A lone tryptophan stands on a strand of HypA, a hydrogenase maturation factor, at a site that also takes in one face of a helix and a lysine-rich loop. Here a 68-residue minibinder and a ranked series of its variants are set against this target. Every structure and outcome below comes from a computer prediction, and none has been measured in the lab.

The target sequence: MHEFSTMYSIVQTVLEAAKERGADKVLEINLEVGRLTFLNPEQLEFAFKVISEGTIAEGAKLKIRSVEPKVRCLKCGYIGSGIYEGPEYHTLGLPLPVKCGRCGSMKVEFLEGRECKIKNISIWVKRECSLKAKPKNKEHEP

The starting binder: NNPGPDDYRFAVFFDDDGNYLVIAARGDEPPRVAQLIGDEDTRLSEAEARAALAGNPDARAHRERLLQ

Substitutions are always in the binder, and each variant is built on and compared with the working design, the best so far. At first that is the starting binder, which the model cannot place on HypA with confidence.

## Positions 24 and 32

What do Ala24Trp and Arg32Phe do? They reduce predicted binding. Both add aromatic rings, on the binder's second and third strands, but neither version docks reliably, so contacts cannot explain the drop.

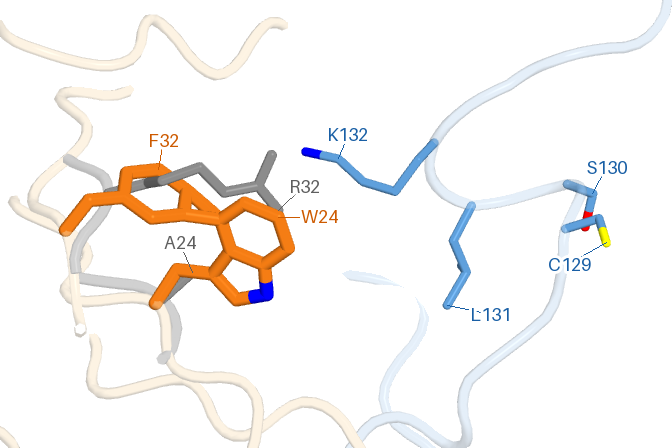
Ala24Trp and Arg32Phe, with old side chains in gray, new ones in orange, and target Cys129, Leu131 and Lys132 in blue. In every panel, a dashed line is a polar contact in that particular model; some don't hold up in repeat predictions, and the text doesn't count them.

## Positions 12 and 14

How does the binder fare with Val12Ser and Phe14His? Predicted affinity falls. The first strand and the loop after it become more polar, though the binder's placement stays too uncertain to show why that hurts.

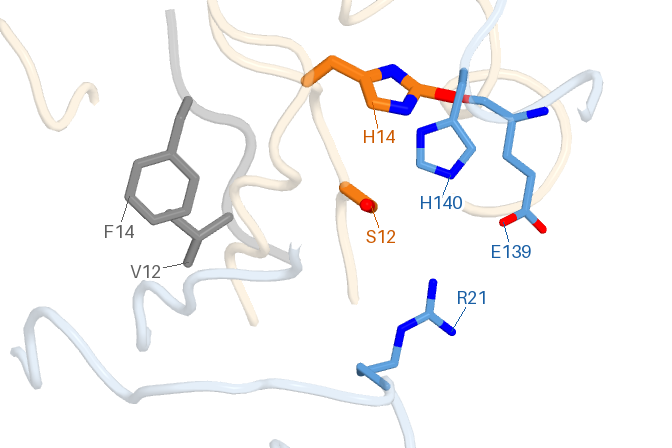
Val12Ser and Phe14His with target Arg21, Glu139 and His140, the old binder laid onto the new pose.

## Positions 13 and 14

What about Phe13Asn with Phe14Met? The modelled interaction gets weaker. Neighbouring rings give way to a small amide and a flexible chain, again without a trustworthy complex to interpret.

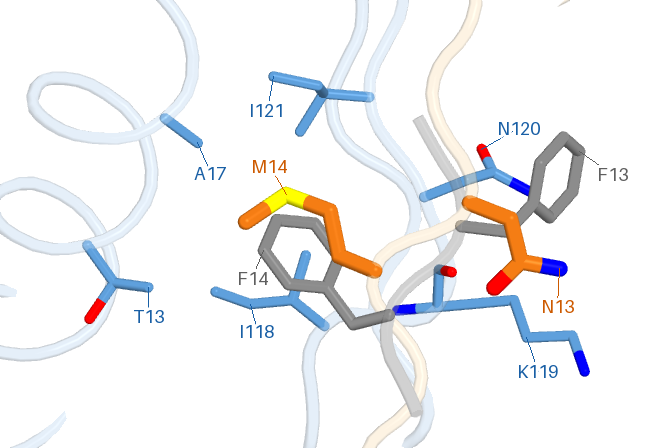
Phe13Asn and Phe14Met with target Ala17, Ile118, Asn120 and Ile121.

## Positions 8 and 22

Where do Tyr8Leu and Val22Asp lead? This variant is less likely to bind, by the model. Aspartate generally suits strands poorly and might unsettle the binder's second one, but there is no dependable pose to check that against.

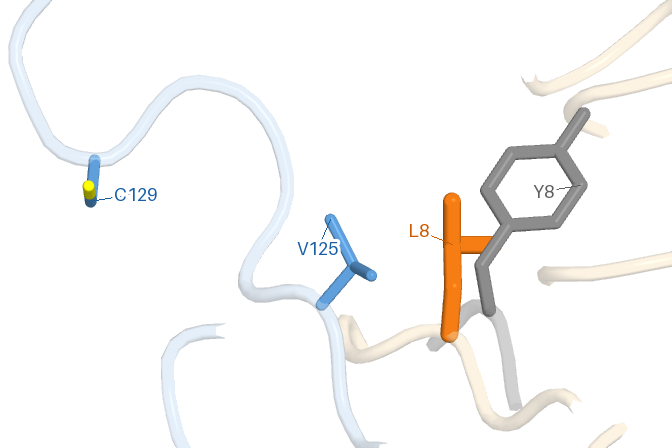
Tyr8Leu with target Val125 and Cys129.

## Positions 8, 14 and 32

What happens with Tyr8Trp, Phe14Trp and Arg32Lys? Predicted affinity rises, and this becomes the working design.

A defined interface now appears. On the binder's first strand, Trp8 forms a backbone hydrogen bond with target Val125, and both rests against target Cys129 and bonds to its backbone. In the following loop, Trp14 covers HypA's Ala17, Ile118, Asn120 and Ile121, a mostly hydrophobic patch suited to a ring. Binder Lys32 lies against target Leu131. The substitutions arrive together, so none takes sole credit.

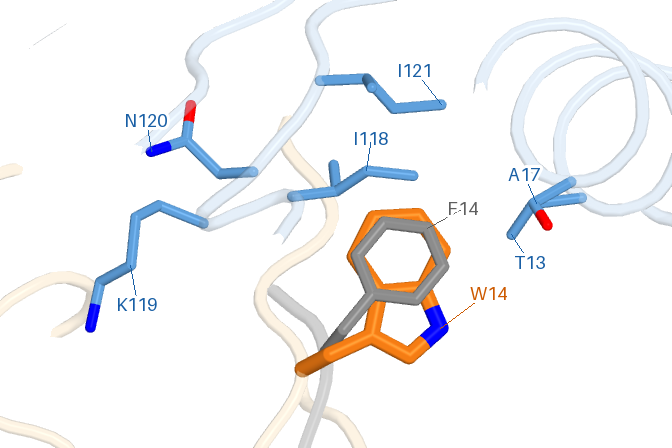
Phe14Trp with target Ala17, Ile118, Asn120 and Ile121.

## Positions 13, 37 and 58

What is the effect of three glutamines, Phe13Gln, Ile37Gln and Asp58Gln? Predicted binding is greatly reduced.

In the working design, strand residues Phe13 and Ile37 lean on target Asn120 and Lys134, respectively. Asp58, on the binder's second helix, forms a salt bridge with target Lys119, although it sits near the like charge of target Glu32. Glutamine would ease that repulsion but forfeit the bridge, and the variant has no reliable placement.

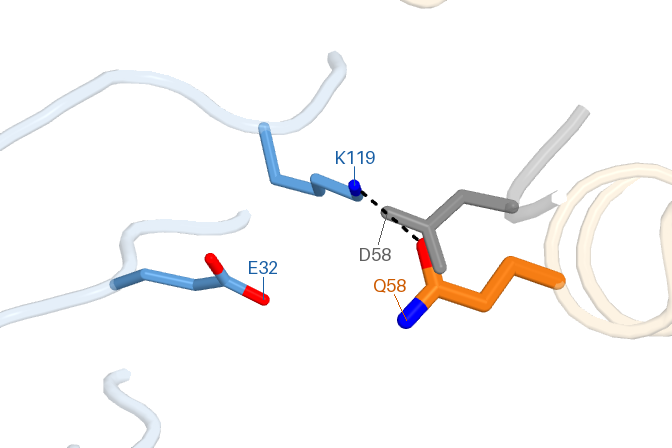
Asp58Gln with target Glu32 and Lys119.

## Positions 10 and 58

How do Phe10Met and Asp58Pro compare? The modelled interaction gets much weaker, and the pose becomes uncertain.

Binder Phe10 normally pairs its backbone with target Ile123 and nestles among target Arg21, Ile123, Val125 and Cys129. Methionine may fill that space less well, while proline removes the charge facing target Lys119 and could distort the binder's helix.

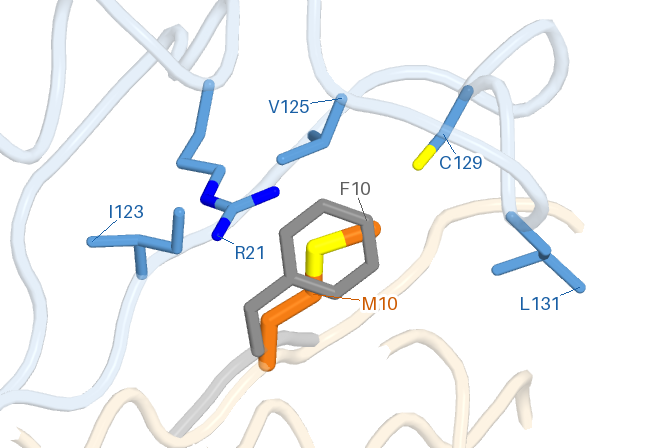
Phe10Met with target Arg21, Ile123, Val125 and Cys129.

## Positions 11 and 14

What follows from Ala11Arg and Trp14Phe? They are expected to enhance affinity greatly, and both are carried forward.

On the binder's first strand, Ala11 only grazes target Ile121 and Ser122. Arg11 reaches target Glu28 for a salt bridge, and lies along target Asn120 with a hydrogen bond. The restored Phe14 covers the same patch as tryptophan and adds a backbone hydrogen bond with target Lys119, perhaps because a smaller ring lets the chains approach. Elsewhere, binder Tyr20 loses its hydrogen bond to target Arg21, and binder Asp58 no longer crowds target Glu32.

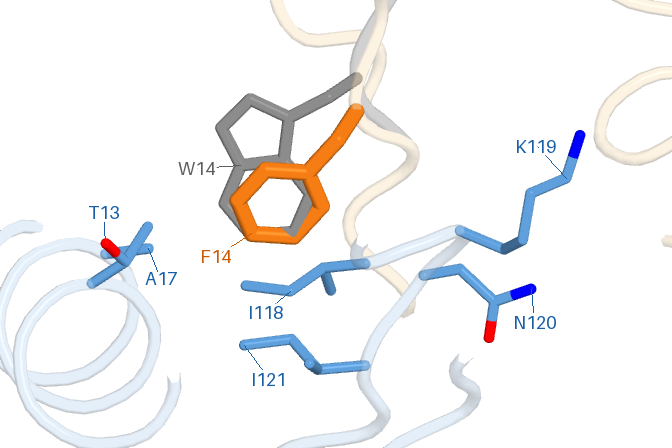
Trp14Phe with target Ala17, Ile118, Lys119 and Ile121.

## Positions 14 and 48

What do Phe14Val and Glu48Leu bring? Predicted affinity falls steeply, and the model no longer settles on a complex. Valine is probably too short to span the patch under binder Phe14. Leucine also cannot make the salt bridge that Glu48, on the binder's first helix, forms with target Lys134.

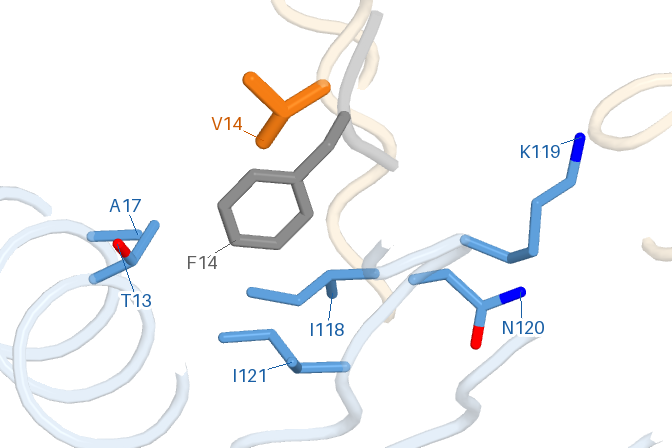
Phe14Val with target Ala17, Ile118 and Ile121.

## Positions 13 and 36

How does Phe13Gln fare alongside Leu36Tyr? By the model, this variant is far less likely to bind, and its position is unresolved.

Beforehand, binder Phe13 rests on target Asn120, while Leu36 on the third strand just brushes target Arg21. Both variants containing Phe13Gln do badly, which suggests the ring matters, though neither tests it alone.

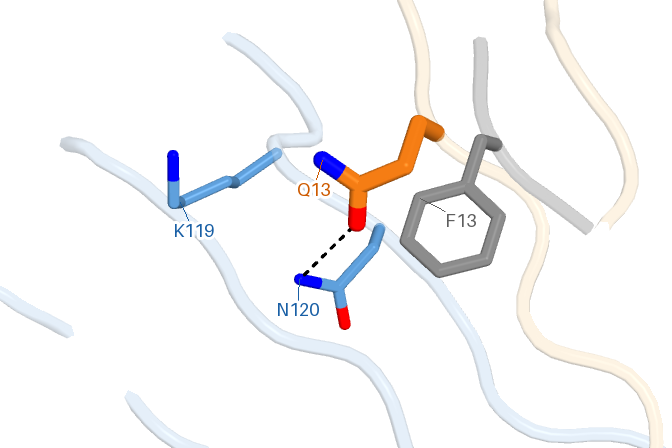
Phe13Gln with target Lys119 and Asn120.

## Positions 32 and 34

What about Lys32Arg and Ala34Phe, both on the third strand? Predicted binding is improved, and the pair joins the working design.

The local contacts do not explain why. Binder Lys32 and Ala34 both touch target Leu131, whereas Arg32 has no lasting partner and Phe34 merely skims target Lys132. Binder Arg9 does gain contact with target Leu27, so the benefit may be indirect.

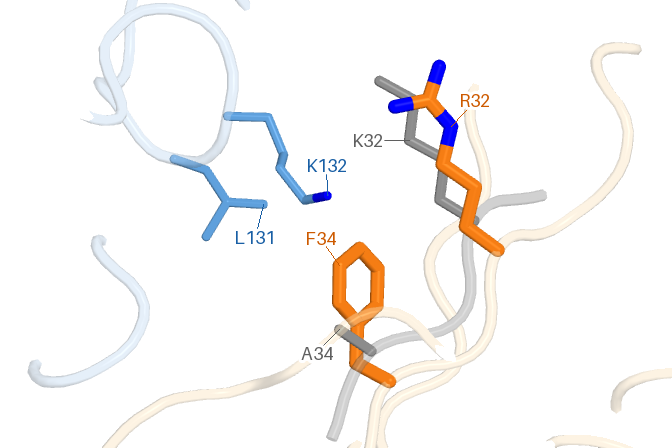
Lys32Arg and Ala34Phe with target Leu131 and Lys132.

## Positions 14 and 58

Where do Phe14Leu and Asp58Ile leave the binder? Its predicted affinity drops sharply, with no convincing pose left. Leucine is hydrophobic but lacks the flat face that binder Phe14 lays between HypA's helix and strand. Isoleucine removes the salt bridge to target Lys119. Either loss could be responsible.

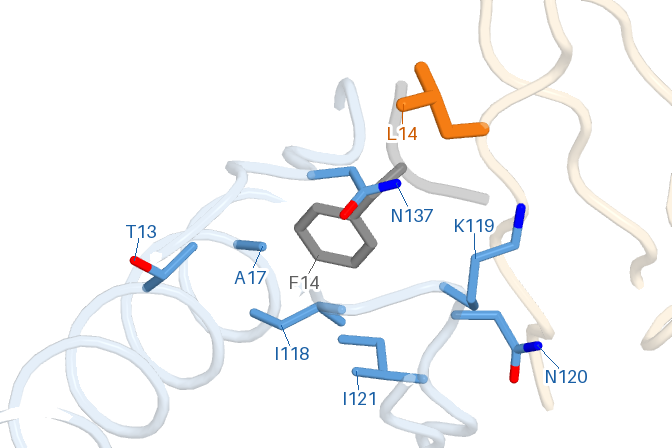
Phe14Leu with target Ala17, Ile118, Lys119 and Ile121.

## Positions 9 and 34

What comes of Arg9Pro with Phe34Met? The modelled interaction weakens greatly, and the binder shifts.

Pro9 gives up Arg9's contact with target Leu27, and position 34 trades a faint touch on target Lys132 for one on Arg21. Binder Asp7 loses its hydrogen bond to target Trp124, and binder Phe10 and Val12 leave target Arg21, although binder Asp58 settles against target Lys119. Proline lacks a backbone NH and plausibly disturbs the strand that pairs with HypA.

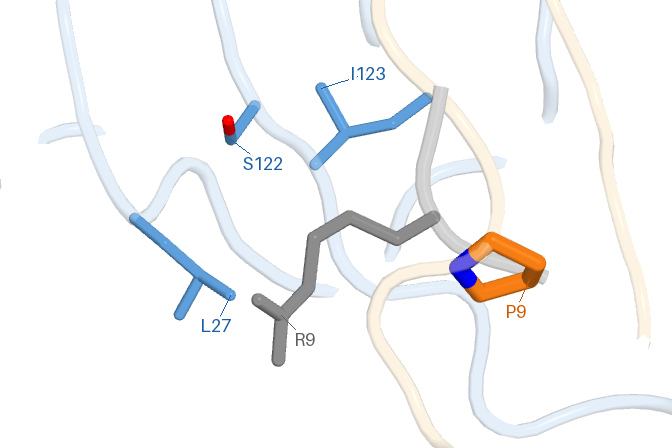
Arg9Pro with target Leu27, Ser122 and Ile123.

## Positions 6, 10 and 11

How do Asp6Pro, Phe10Glu and Arg11Tyr work out? Together they are expected to reduce affinity.

Binder Glu10 keeps the backbone pairing and gains a salt bridge with target Arg21, but lacks phenylalanine's contact with target Leu131. Binder Tyr11 sits on target Ser122, abandoning arginine's bonds to target Glu28 and Asn120. The Pro6 loop residue loses only a glancing contact with target Arg127. Binder Val12 and Phe14 also stop packing against target Arg21 and Lys119, respectively. The new charge pair apparently cannot repay these losses.

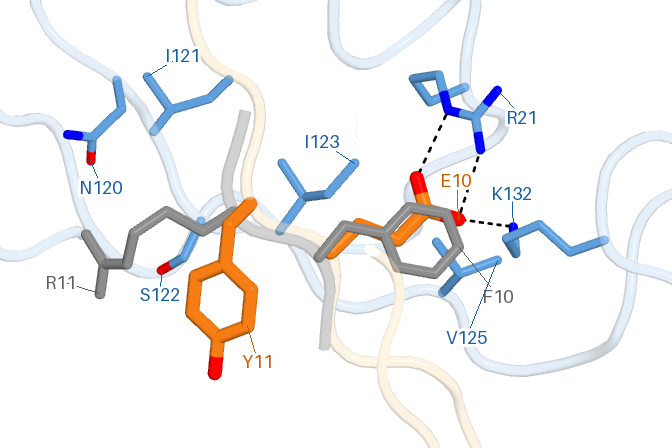
Phe10Glu and Arg11Tyr with target Arg21, Asn120, Ser122 and Ile123.

## Positions 10 and 25

What if Phe10Met comes with Ala25Gln? Predicted binding is much reduced.

Binder Met10 still holds target Ile123 and Val125 but misses Arg21 and Leu131. Binder Phe14 and Val22 lose their packing against target Lys119 and Arg21, and new contacts from binder Tyr20 to target Ala17 and binder Asp58 to target Asn120 do not compensate. Position 25, on the second strand, has no persistent target contact either way. That points to the missing ring, though glutamine could affect the fold.

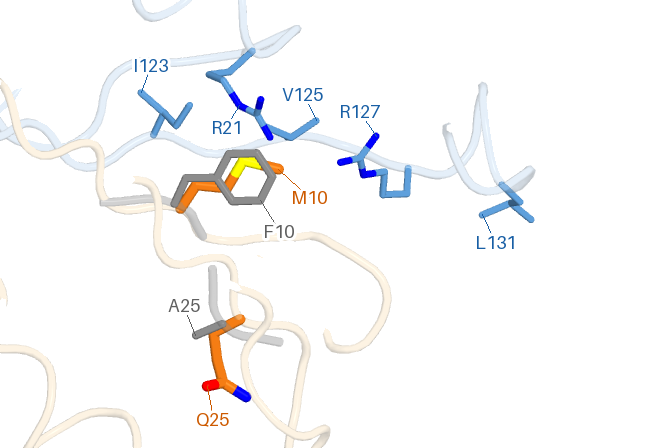
Phe10Met and Ala25Gln with target Arg21, Ile123, Val125 and Leu131.

## Positions 11 and 14 again

What do Arg11Glu and Phe14Trp do? Predicted affinity falls a long way, and the pose moves.

Binder Glu11 hydrogen bonds to target Asn120 and Ser122 but cannot pair with the negative charge of target Glu28. Binder Trp14 reaches target Thr13 yet loses the backbone bond to target Lys119, which the earlier tryptophan also lacks. The salt bridge from binder Asp16 to target Lys117 disappears, as does the packing of binder Val12 and Val22 against target Arg21.

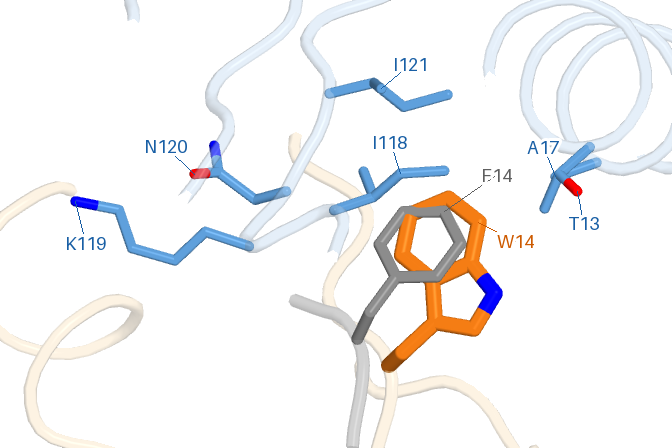
Phe14Trp with target Thr13, Ala17, Lys119 and Ile121.

## Positions 1, 6 and 36

How about Asn1Arg, Asp6Ile and Leu36Gln? The model makes this variant less likely to bind.

At the binder's tip, Arg1 keeps asparagine's contact with target Trp124 but brings a positive charge near target Lys126, a likely repulsion. Binder Ile6 loses the light touch on target Arg127. Binder Gln36 turns a marginal contact with target Arg21 into a hydrogen bond, while binder Val12 and Phe14 lose packing against target Arg21 and Lys119.

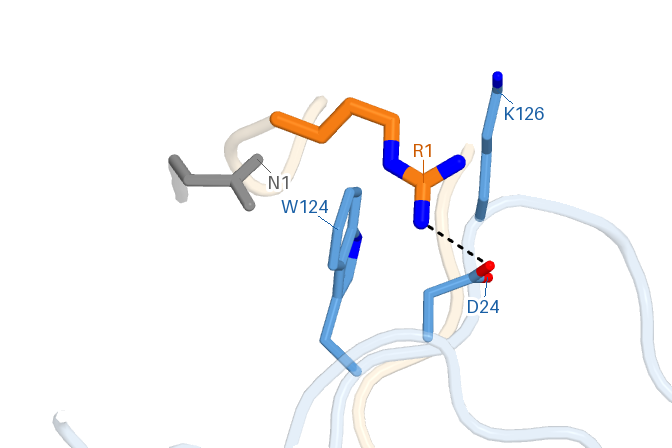
Asn1Arg with target Asp24, Trp124 and Lys126, the old binder laid onto the new pose.

## What HypA wants from a binder

The best design overall is the variant that adds Lys32Arg and Ala34Phe, and its predicted binding is far better than the starting binder's. Positions 14 and 32 end as they begin, so the net substitutions are Tyr8Trp, Ala11Arg and Ala34Phe.

Its sequence: NNPGPDDWRFRVFFDDDGNYLVIAARGDEPPRVFQLIGDEDTRLSEAEARAALAGNPDARAHRERLLQ

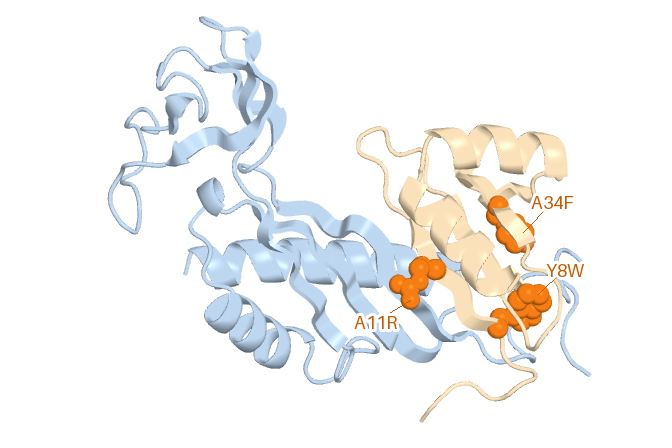
The whole complex, with HypA in pale blue, the binder in pale orange, and side chains that differ from the start as orange spheres.

The predictions favor a binder that extends HypA's sheet, with the backbones of binder Trp8, Phe10, Val12 and Phe14 bonded to target Val125, Ile123, Ile121 and Lys119, respectively. Since every variant combines substitutions, the side chain preferences are inferences. The best supported are phenylalanines at binder positions 10 and 14, each bridging the target's strand and helix. Tryptophan at 8, valine at 12 and phenylalanine at 13 complete that stretch, while the role of Phe34 remains unexplained.

Around this core, the model favors complementary charges: binder Arg11 for target Glu28, and binder Asp16, Asp41 and Asp58 for target Lys117, Arg21 and Lys119. The binder's opening loop meets target Trp124 through Asn1, Pro3 and Asp7.

The predictions argue against proline in the pairing strand, non-aromatic residues at binder positions 10, 13 and 14, losing the charges at 11 and 58, and placing a positive side chain beside target Lys126. Here, an extra polar contact does not improve predicted binding when core packing is lost along with it.